# Fitting a nanobody to a complex I assembly factor

How does a binder grip a surface where greasy side chains sit among charged ones? Covering the former is favorable, but burying the latter costs them their water and calls for a polar partner. That is the problem at this site on NADH dehydrogenase [ubiquinone] 1 alpha subcomplex assembly factor 3. Nothing here is measured: structures and binding outcomes are all computed.

The target sequence: MFIEGYSTRGFTISGDVVVGPCAILPRSILQWNVGSHRDISHESLSLFRLLEPQIEILVLGTGDRVERLHPATLKQMRECGIAVEVQDTANACATFNFLMNERRMVAAGLIPPRGTYGV

The starting nanobody: QVQLQESGGGLVQPGGSLRLSCAASGFTISDYFMSWVRQAPGEGREWVSSIGSLSGLTYYADSVKGRFTIARDNVKNTLYLLMDSLKSDDTAVYYCARGPGYGKHKDPAYWGQGTQVTVSS

The two are predicted to dock like this:
């Protein structure tokens, strides 16, 4: 899996186009039922916790900027042995591609950026 | 106004040690995946080490594992690279970067002006 591009509409991942927020899993790419960082919860992250084989790292892209997630949600992920990296979506894409290139067991939950700084 | 300023480079004999510093302003380094990247004369940039934001997990290129240590001081908002057992192959300009430094994907990355490390006998 490799993220080739992103826009306000979604993502291009290994030749596939996903409109809107997406989840990148080791063997699949899904639409993710998360419209904003506020929707990231125990429930929206359950798909990452249930993966086999288990992932080491979850990269979350929260849109235009790094957003804080609820501490309890992050704690639940750590208790499952999953390290979470929360970043703005642009940096999250780069971090995900880097970790994939390092052959790590990584997944991603990505929210498209909403605004562009500039024109 | 994101800025990164590297320092601490110099001339050192093989087997020596150096500590590089990267002072950050305009953002909080603990909120970001942060990296060291180096460039030897006539070569492309090579990723060296990274530290994760929330997790604090550290990552190292195979060429530096066991010799280099990445660290950060959140009070000083400063990233460090502790380099031990230096070799001539480590001679390069070292850059601090926000994000993985560079990759095949077009991502916003910020980096400093670099600090020269020279390892020669």
């Amino acid at each position: 899996m490799f993220i080739e591009g992103y826009s306000t509409r979604g993502f291009t991942i290994s030749g596939d186009v996903v409109v809107g927020p997406c989840a990148i899993l080791p063997r699949s790419i899904l639409q993710w039922n998360v419209g904003s960082h506020r929707d990231i919860s125990h429930e929206s992250l359950s798909l990452f916790r249930l993966l086999e084989p288990q992932i080491e790292i979850l990269v979350l892209g929260t849109g235009d900027r790094v957003e804080r997630l609820h501490p309890a949600t992050l704690k639940q992920m750590r208790e499952c042995g999953i390290a979470v990296e929360v970043q703005d979506t642009a940096n999250a894409c780069a971090t995900f591609n880097f970790l994939m290139n390092e052959r790590r067991m990584v997944a991603a939950g990505l929210i498209p950026p909403r605004g562009t700084y500039g024109v | 106004q994101v800025q990164l300023q590297e320092s601490g480079g110099g001339l050192v004999q093989p087997g020596g040690s150096l500590r590089l510093s990267c002072a950050a302003s305009g953002f909080t380094i603990s909120d970001y995946f942060m990296s060291w990247v180096r460039q030897a004369p006539g070569e492309g940039r090579e990723w060296v080490s990274s530290i994760g934001s929330l997790s604090g997990l550290t990552y190292y290129a195979d060429s530096v594992k066991g010799r280099f240590t990445i660290a950060r001081d959140n009070v000083k908002n400063t990233l460090y690279l502790l380099m031990d057992s230096l070799k001539s192959d480590d001679t390069a300009v070292y850059y601090c970067a926000r994000g993985p430094g560079y990759g095949k994907h077009k991502d916003p990355a910020y980096w400093g002006q670099g600090t020269q490390v020279t390892v020669s006998s």

Residues are numbered sequentially along each chain, without an antibody numbering scheme. Each variant is made from the incumbent, the best design so far.

## Variant 1

Is S53A+S55G+P100V a gain or a loss for binding?

A predicted loss. In the incumbent, the binder's CDR2 serines S53 and S55 hydrogen-bond to target E85, while P100 in CDR3 rests against target A94 and F98. The variant cannot be placed reliably, and the effect of removing two hydroxyls cannot be separated from that of losing proline's ring.

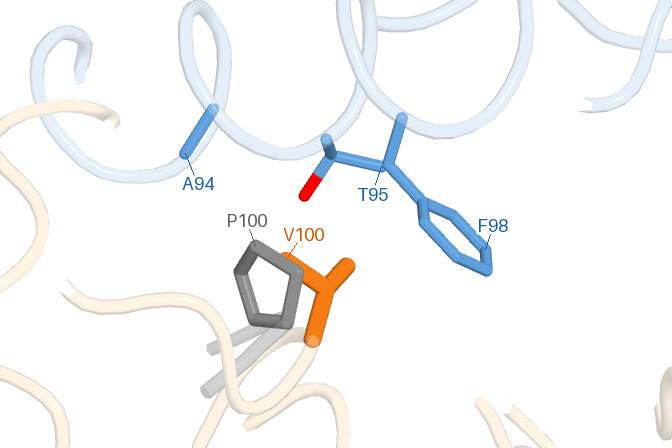
P100V beside target A94, T95 and F98, with the old side chain gray, the new one orange and target residues blue. Each close-up shows one of several predicted models, with close polar atoms joined by dashes; the text counts only contacts that most of the models share.

## Variant 2

Does Y32A+P100E+K104N bind more tightly than the incumbent?

No, predicted binding is far weaker, with no dependable pose. Binder Y32 in CDR1 normally covers target V66, whereas K104 in CDR3 has no lasting contact. Losing the aromatic ring may hurt, as may putting a charge beside nonpolar target A94 and F98.

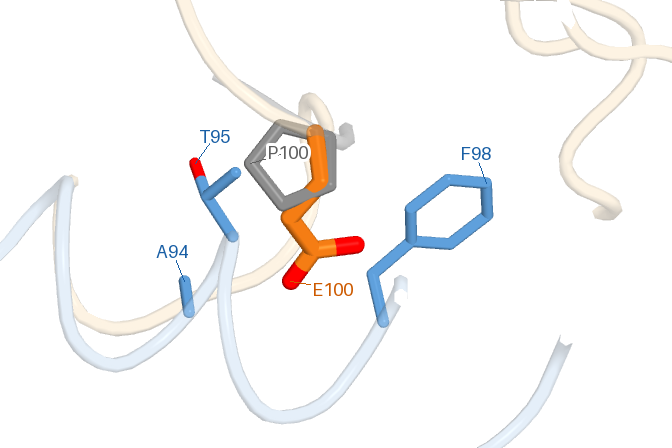
P100E beside target A94, T95 and F98.

## Variant 3

Up, down or flat: how does S53V affect binding?

Down, by prediction. Binder S53 hydrogen-bonds to target E85 through both backbone and side chain, and with valine the pose becomes uncertain. A branched side chain may crowd this close approach to the target strand.

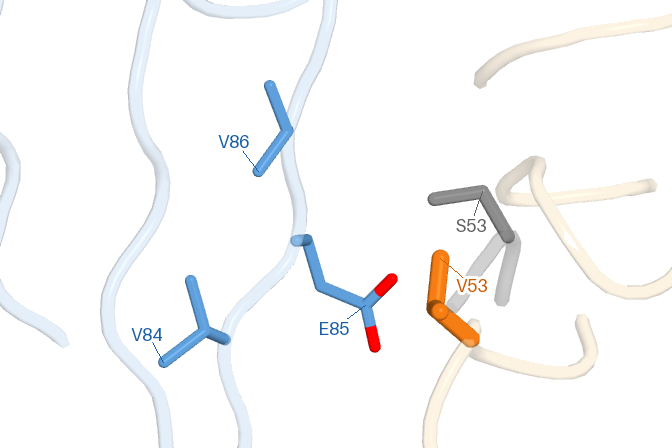
S53V beside target V84, E85 and V86.

## Variant 4

Can S53A be regarded as beneficial for engaging the target?

Yes, it is predicted to help, and it becomes the incumbent. Alanine gives up the side-chain hydrogen bond to target E85 but keeps the backbone one. New backbone hydrogen bonds join binder D31 to target Q87 and binder S55 to target E85. Alanine perhaps lets the loop settle where the bulkier valine cannot.

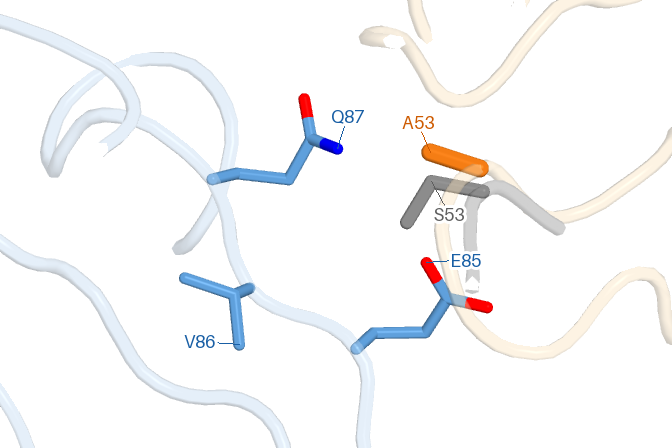
S53A beside target E85, V86 and Q87.

## Variant 5

After S50H+P100Q+Y102N, does binding go down?

Yes, modelled binding falls steeply, and no trustworthy pose emerges. All three binder positions meet target F98: S50 in CDR2 grazes it, while P100 and Y102 in CDR3 lie against it. Y102 also hydrogen-bonds to target N101. More polar surroundings may suit the target's ring poorly.

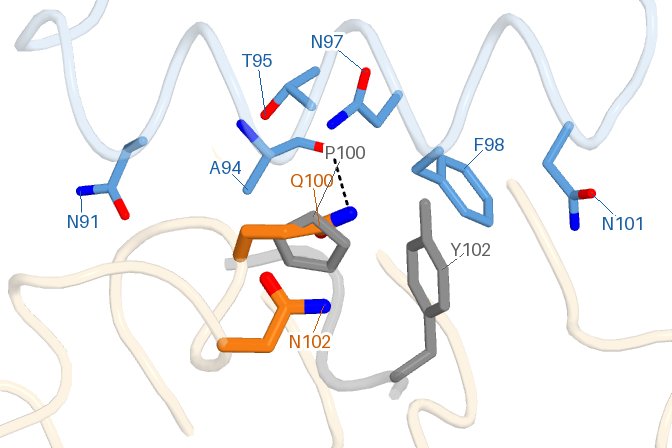
P100Q+Y102N near target A94, T95, F98 and N101.

## Variant 6

How should L57I rank against the incumbent?

About level in predicted binding, so it is not kept. Binder L57 in CDR2 sits against target A83, which isoleucine only brushes. The exact shape of this hydrophobic contact seems to matter little.

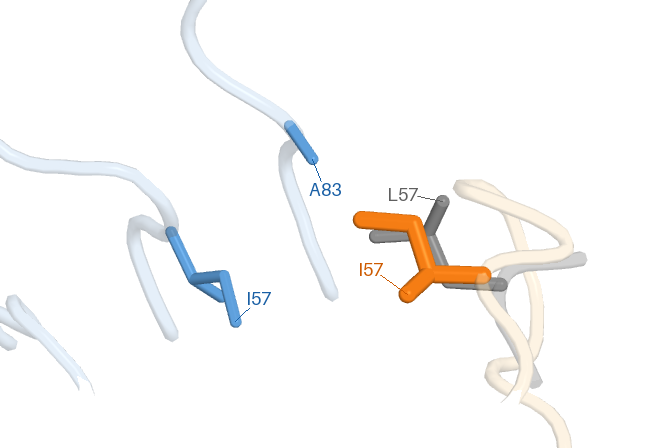
Binder L57I beside target I57 and A83.

## Variant 7

Does G52T+A53I+L54R amount to a gain or a loss?

A large computed loss, without a reliable pose. In the incumbent's CDR2, G52 skims target E85, A53 makes a backbone hydrogen bond to it, and L54 nestles against target L74 and V84. Branched bulk near the strand and a charge on that greasy patch are both plausible causes.

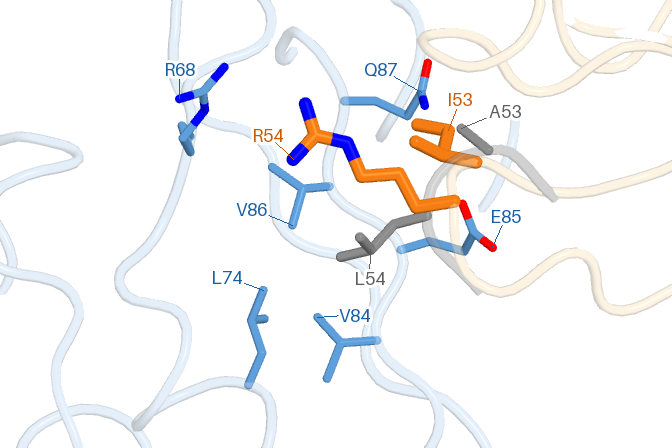
L54R+A53I laid onto the earlier design's pose, near target R68, L74, V84 and E85.

## Variant 8

Does Y32Q+S55Y+Y102Q hold the target more tightly than the incumbent?

Yes, far more tightly by prediction, and all three replacements carry forward. The pose shifts. Binder position 55 trades its hydrogen bonds to target E85 for one to the backbone of target L69, and its new ring lies against target L74 and V86. Binder L54 moves off target L74 and reaches V66.

Binder Q32 hydrogen-bonds to target N91 instead of covering V66. Binder Q102 only grazes target F98 and lacks the bond to N101. Meanwhile, binder D31 exchanges its bond to target Q87 for contact with V66, and binder F33 gains contact with target E85. The ring and hydroxyl of Y55 offer an attractive explanation, but no replacement is tested alone.

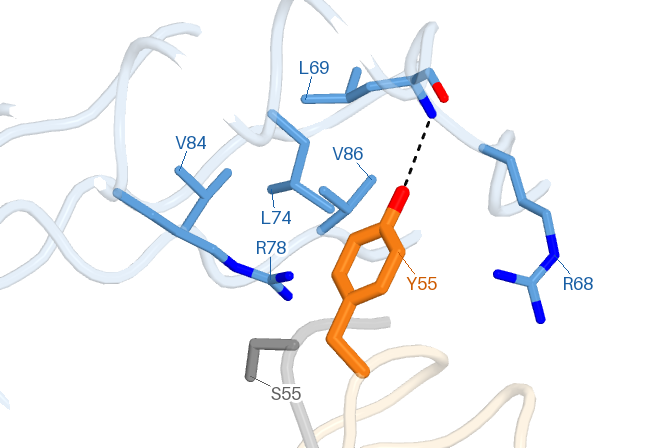
S55Y, with the old binder laid onto the new pose, near target L69, L74 and V86.

## Variant 9

Does L57I now send binding up, down or nowhere?

Predicted binding is flat, and leucine stays. Isoleucine keeps the contacts with target A83 and E85 and adds V84. An extra contact need not bring an advantage.

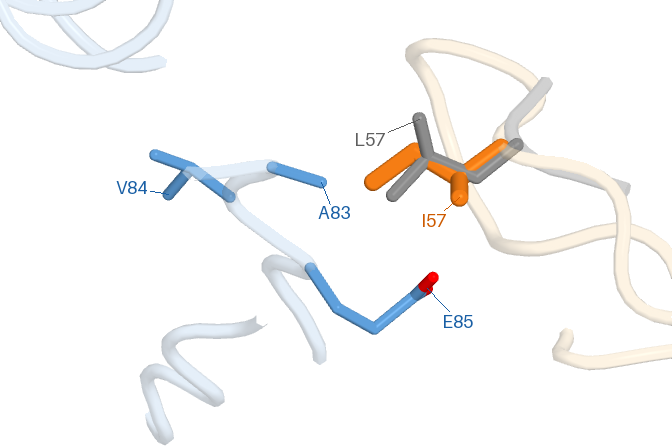
L57I beside target A83, V84 and E85.

## Variant 10

Is F33W beneficial for engaging the target?

No, it is computed to make little difference and is not adopted. Binder F33 in CDR1 touches target E85, Q87, T95 and F98, and tryptophan swaps Q87 for L99. Target E85 gains contact with binder Y59 but loses binder L57 and the backbone bond from A53, while binder W47 leaves target E102. These changes may cancel.

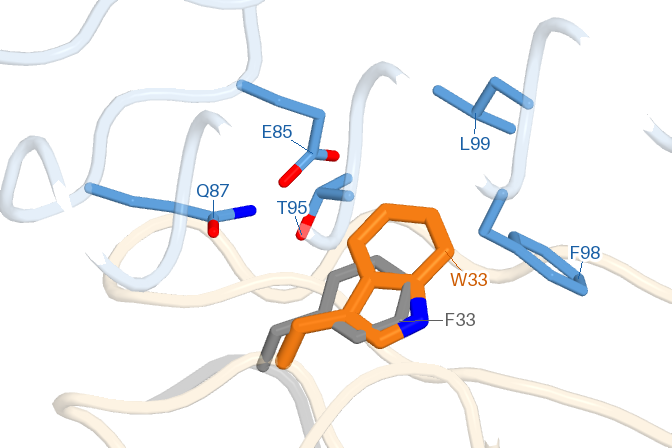
F33W among target E85, Q87, T95, F98 and L99.

## Variant 11

Does binding drop after Y55D+Y59R+Q102M?

Yes, the predicted drop is large and the pose unresolved. Aspartate puts a charge where binder Y55 covers target L74 and V86. Arginine replaces Y59 in CDR2, which hydrogen-bonds to target E85 and leans on L99. Either seems a likelier cause than altering binder Q102, which hardly meets target F98.

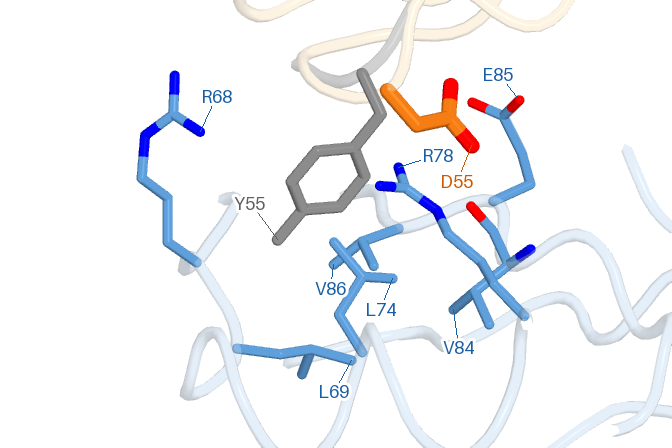
Y55D laid onto the earlier design's pose, near target L69, L74 and V86.

## Variant 12

Where does F33L+G52S rank against the incumbent?

Far below it in modelled binding, with no credible pose. Leucine shrinks a binder side chain spanning target E85, Q87, T95 and F98. Serine adds bulk and restricts the backbone where binder G52 skims target E85. This pair alone cannot show which matters.

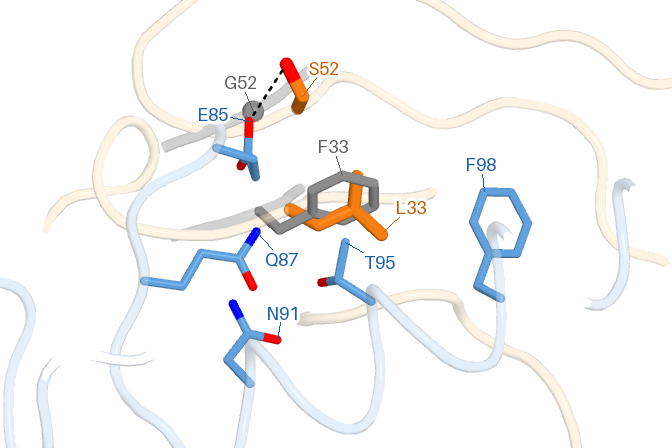
F33L+G52S near target E85, Q87, T95 and F98.

## Variant 13

Is F33L+G52E+Y59H a gain or a loss?

A heavy predicted loss, and the binder's placement is uncertain. Besides removing the ring of binder F33, it puts an acid near target E85 and replaces the tyrosine that bonds to E85 and covers target L99. Repulsion or crowding may contribute.

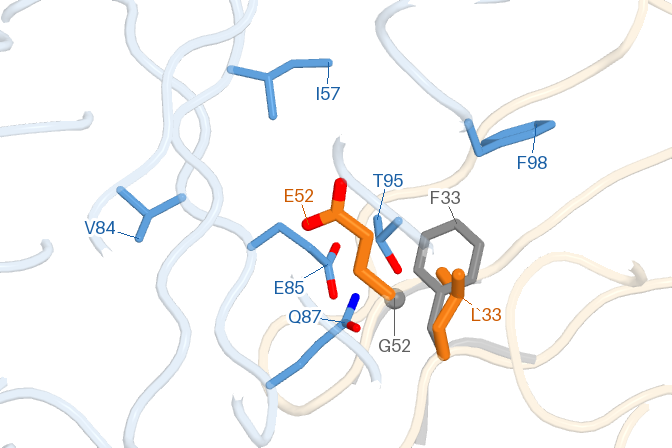
F33L+G52E laid onto the earlier design's pose, near target E85, Q87, T95 and F98.

## Variant 14

Does Q32N+G52H+Y55L bind more tightly than the incumbent?

No, it is expected to bind far more weakly, and no firm pose is found. Asparagine may fall short of target N91, and histidine may crowd target E85. Leucine stays greasy but lacks the hydroxyl with which binder Y55 reaches the backbone of target L69.

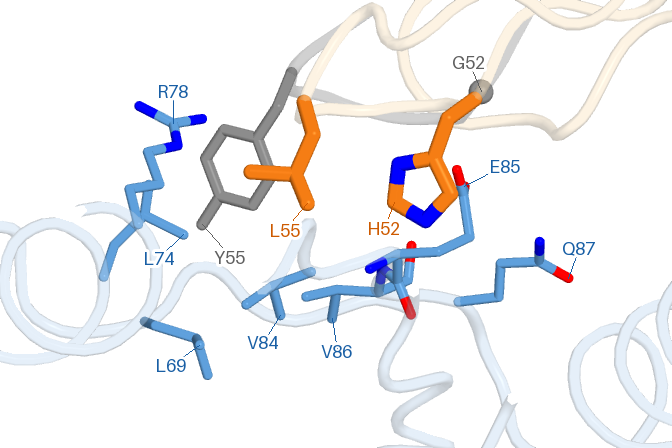
Y55L+G52H laid onto the earlier design's pose, near target L69, L74, E85 and V86.

## Variant 15

Up, down or flat: what does D31E+L54H+Y55K do to binding?

Sharply down in the prediction, with a shifted pose. Binder E31 in CDR1 leaves target V66 and just brushes V86. Binder H54 trades target V66, R68 and V86 for packing and a hydrogen bond with R78, while binder K55 finds no steady partner.

Binder W47 and L57 lose contacts too. New ones, from binder Y59, R98 and P100 to target F98, N91 and T95 respectively, apparently cannot repay the lost hydrophobic cover.

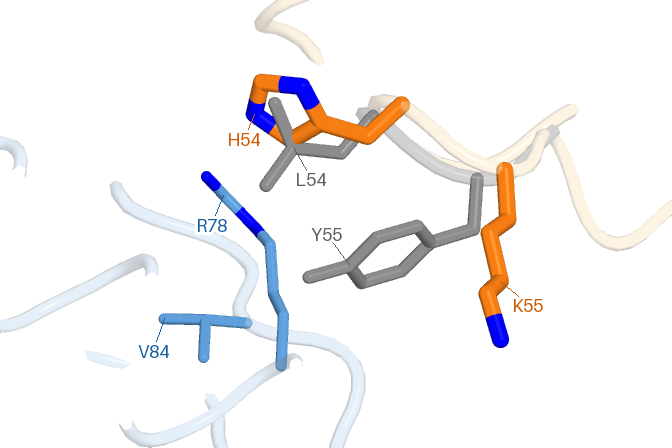
L54H+Y55K, with the old binder laid onto the new pose, near target R78 and V84.

## Variant 16

Can Q32Y+F33L be counted as beneficial?

Yes, predicted binding improves, and this becomes the incumbent. The restored binder Y32 rests against target N91 instead of hydrogen-bonding to it, while binder L33 keeps only a light touch on target Q87 and T95. These contacts do not readily explain the gain. Since L33 is tolerated here, suspicion in variants 12 and 13 moves toward replacing binder G52, although Y32 may be compensating.

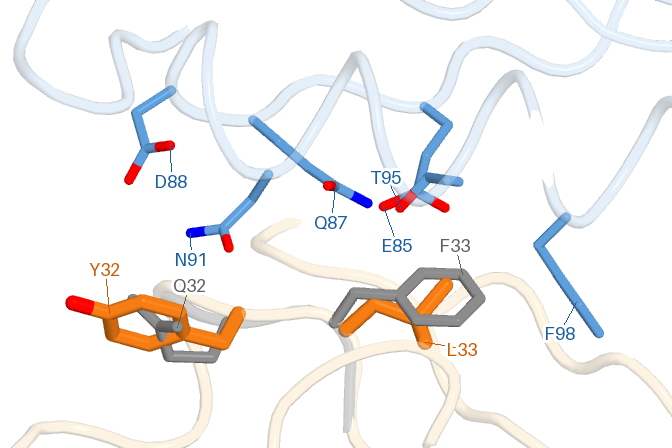
F33L+Q32Y near target Q87, N91, T95 and F98.

## Variant 17

After Y59R+Q102V+H105G, does binding go down?

Yes, computed binding falls a long way, leaving no reliable pose. In the incumbent, Y59 engages target E85 and L99, Q102 now lies against target F98, and H105 in CDR3 has no stable contact. Both variants containing Y59R fare badly, suggesting that an opposite charge near target E85 is no substitute for tyrosine.

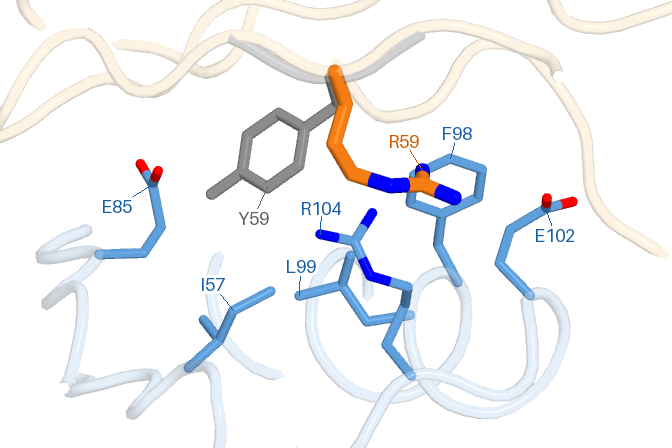
Y59R laid onto the earlier design's pose, near target E85, F98, L99 and R104.

## What does this target want from a binder?

The best design is variant 16, which differs from the start by F33L+S53A+S55Y+Y102Q. It is predicted to bind far better, with a confidently modelled interface.

Its sequence: QVQLQESGGGLVQPGGSLRLSCAASGFTISDYLMSWVRQAPGEGREWVSSIGALYGLTYYADSVKGRFTIARDNVKNTLYLLMDSLKSDDTAVYYCARGPGQGKHKDPAYWGQGTQVTVSS

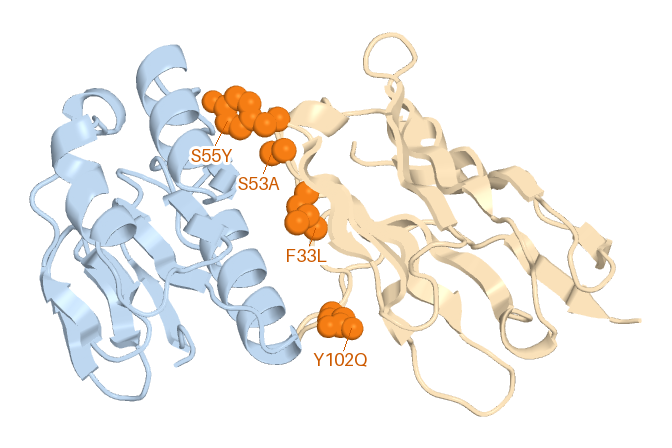
The final complex, with the target pale blue, the binder pale orange and side chains that differ from the start as orange spheres.

The predictions favor hydrophobic cover with well-placed hydrogen bonds. Binder L54 and Y55 cover target V66, R68, L74 and V86, and the tyrosine also bonds to the backbone of target L69. Around target E85, the favored binder has a small A53 making a backbone bond and an aromatic Y59 supplying a hydroxyl. Leucine and isoleucine serve about equally at binder position 57.

Along the target helix, binder Y32 meets N91, while binder P100, Q102 and framework W47 gather around F98. Binder position 33 need not be aromatic, at least alongside Y32.

The predictions disfavor branched bulk at binder position 53. They also argue against charges at binder positions 54 and 55 and against replacing G52, Y59 or P100, though those warnings rest on variants with several replacements at once.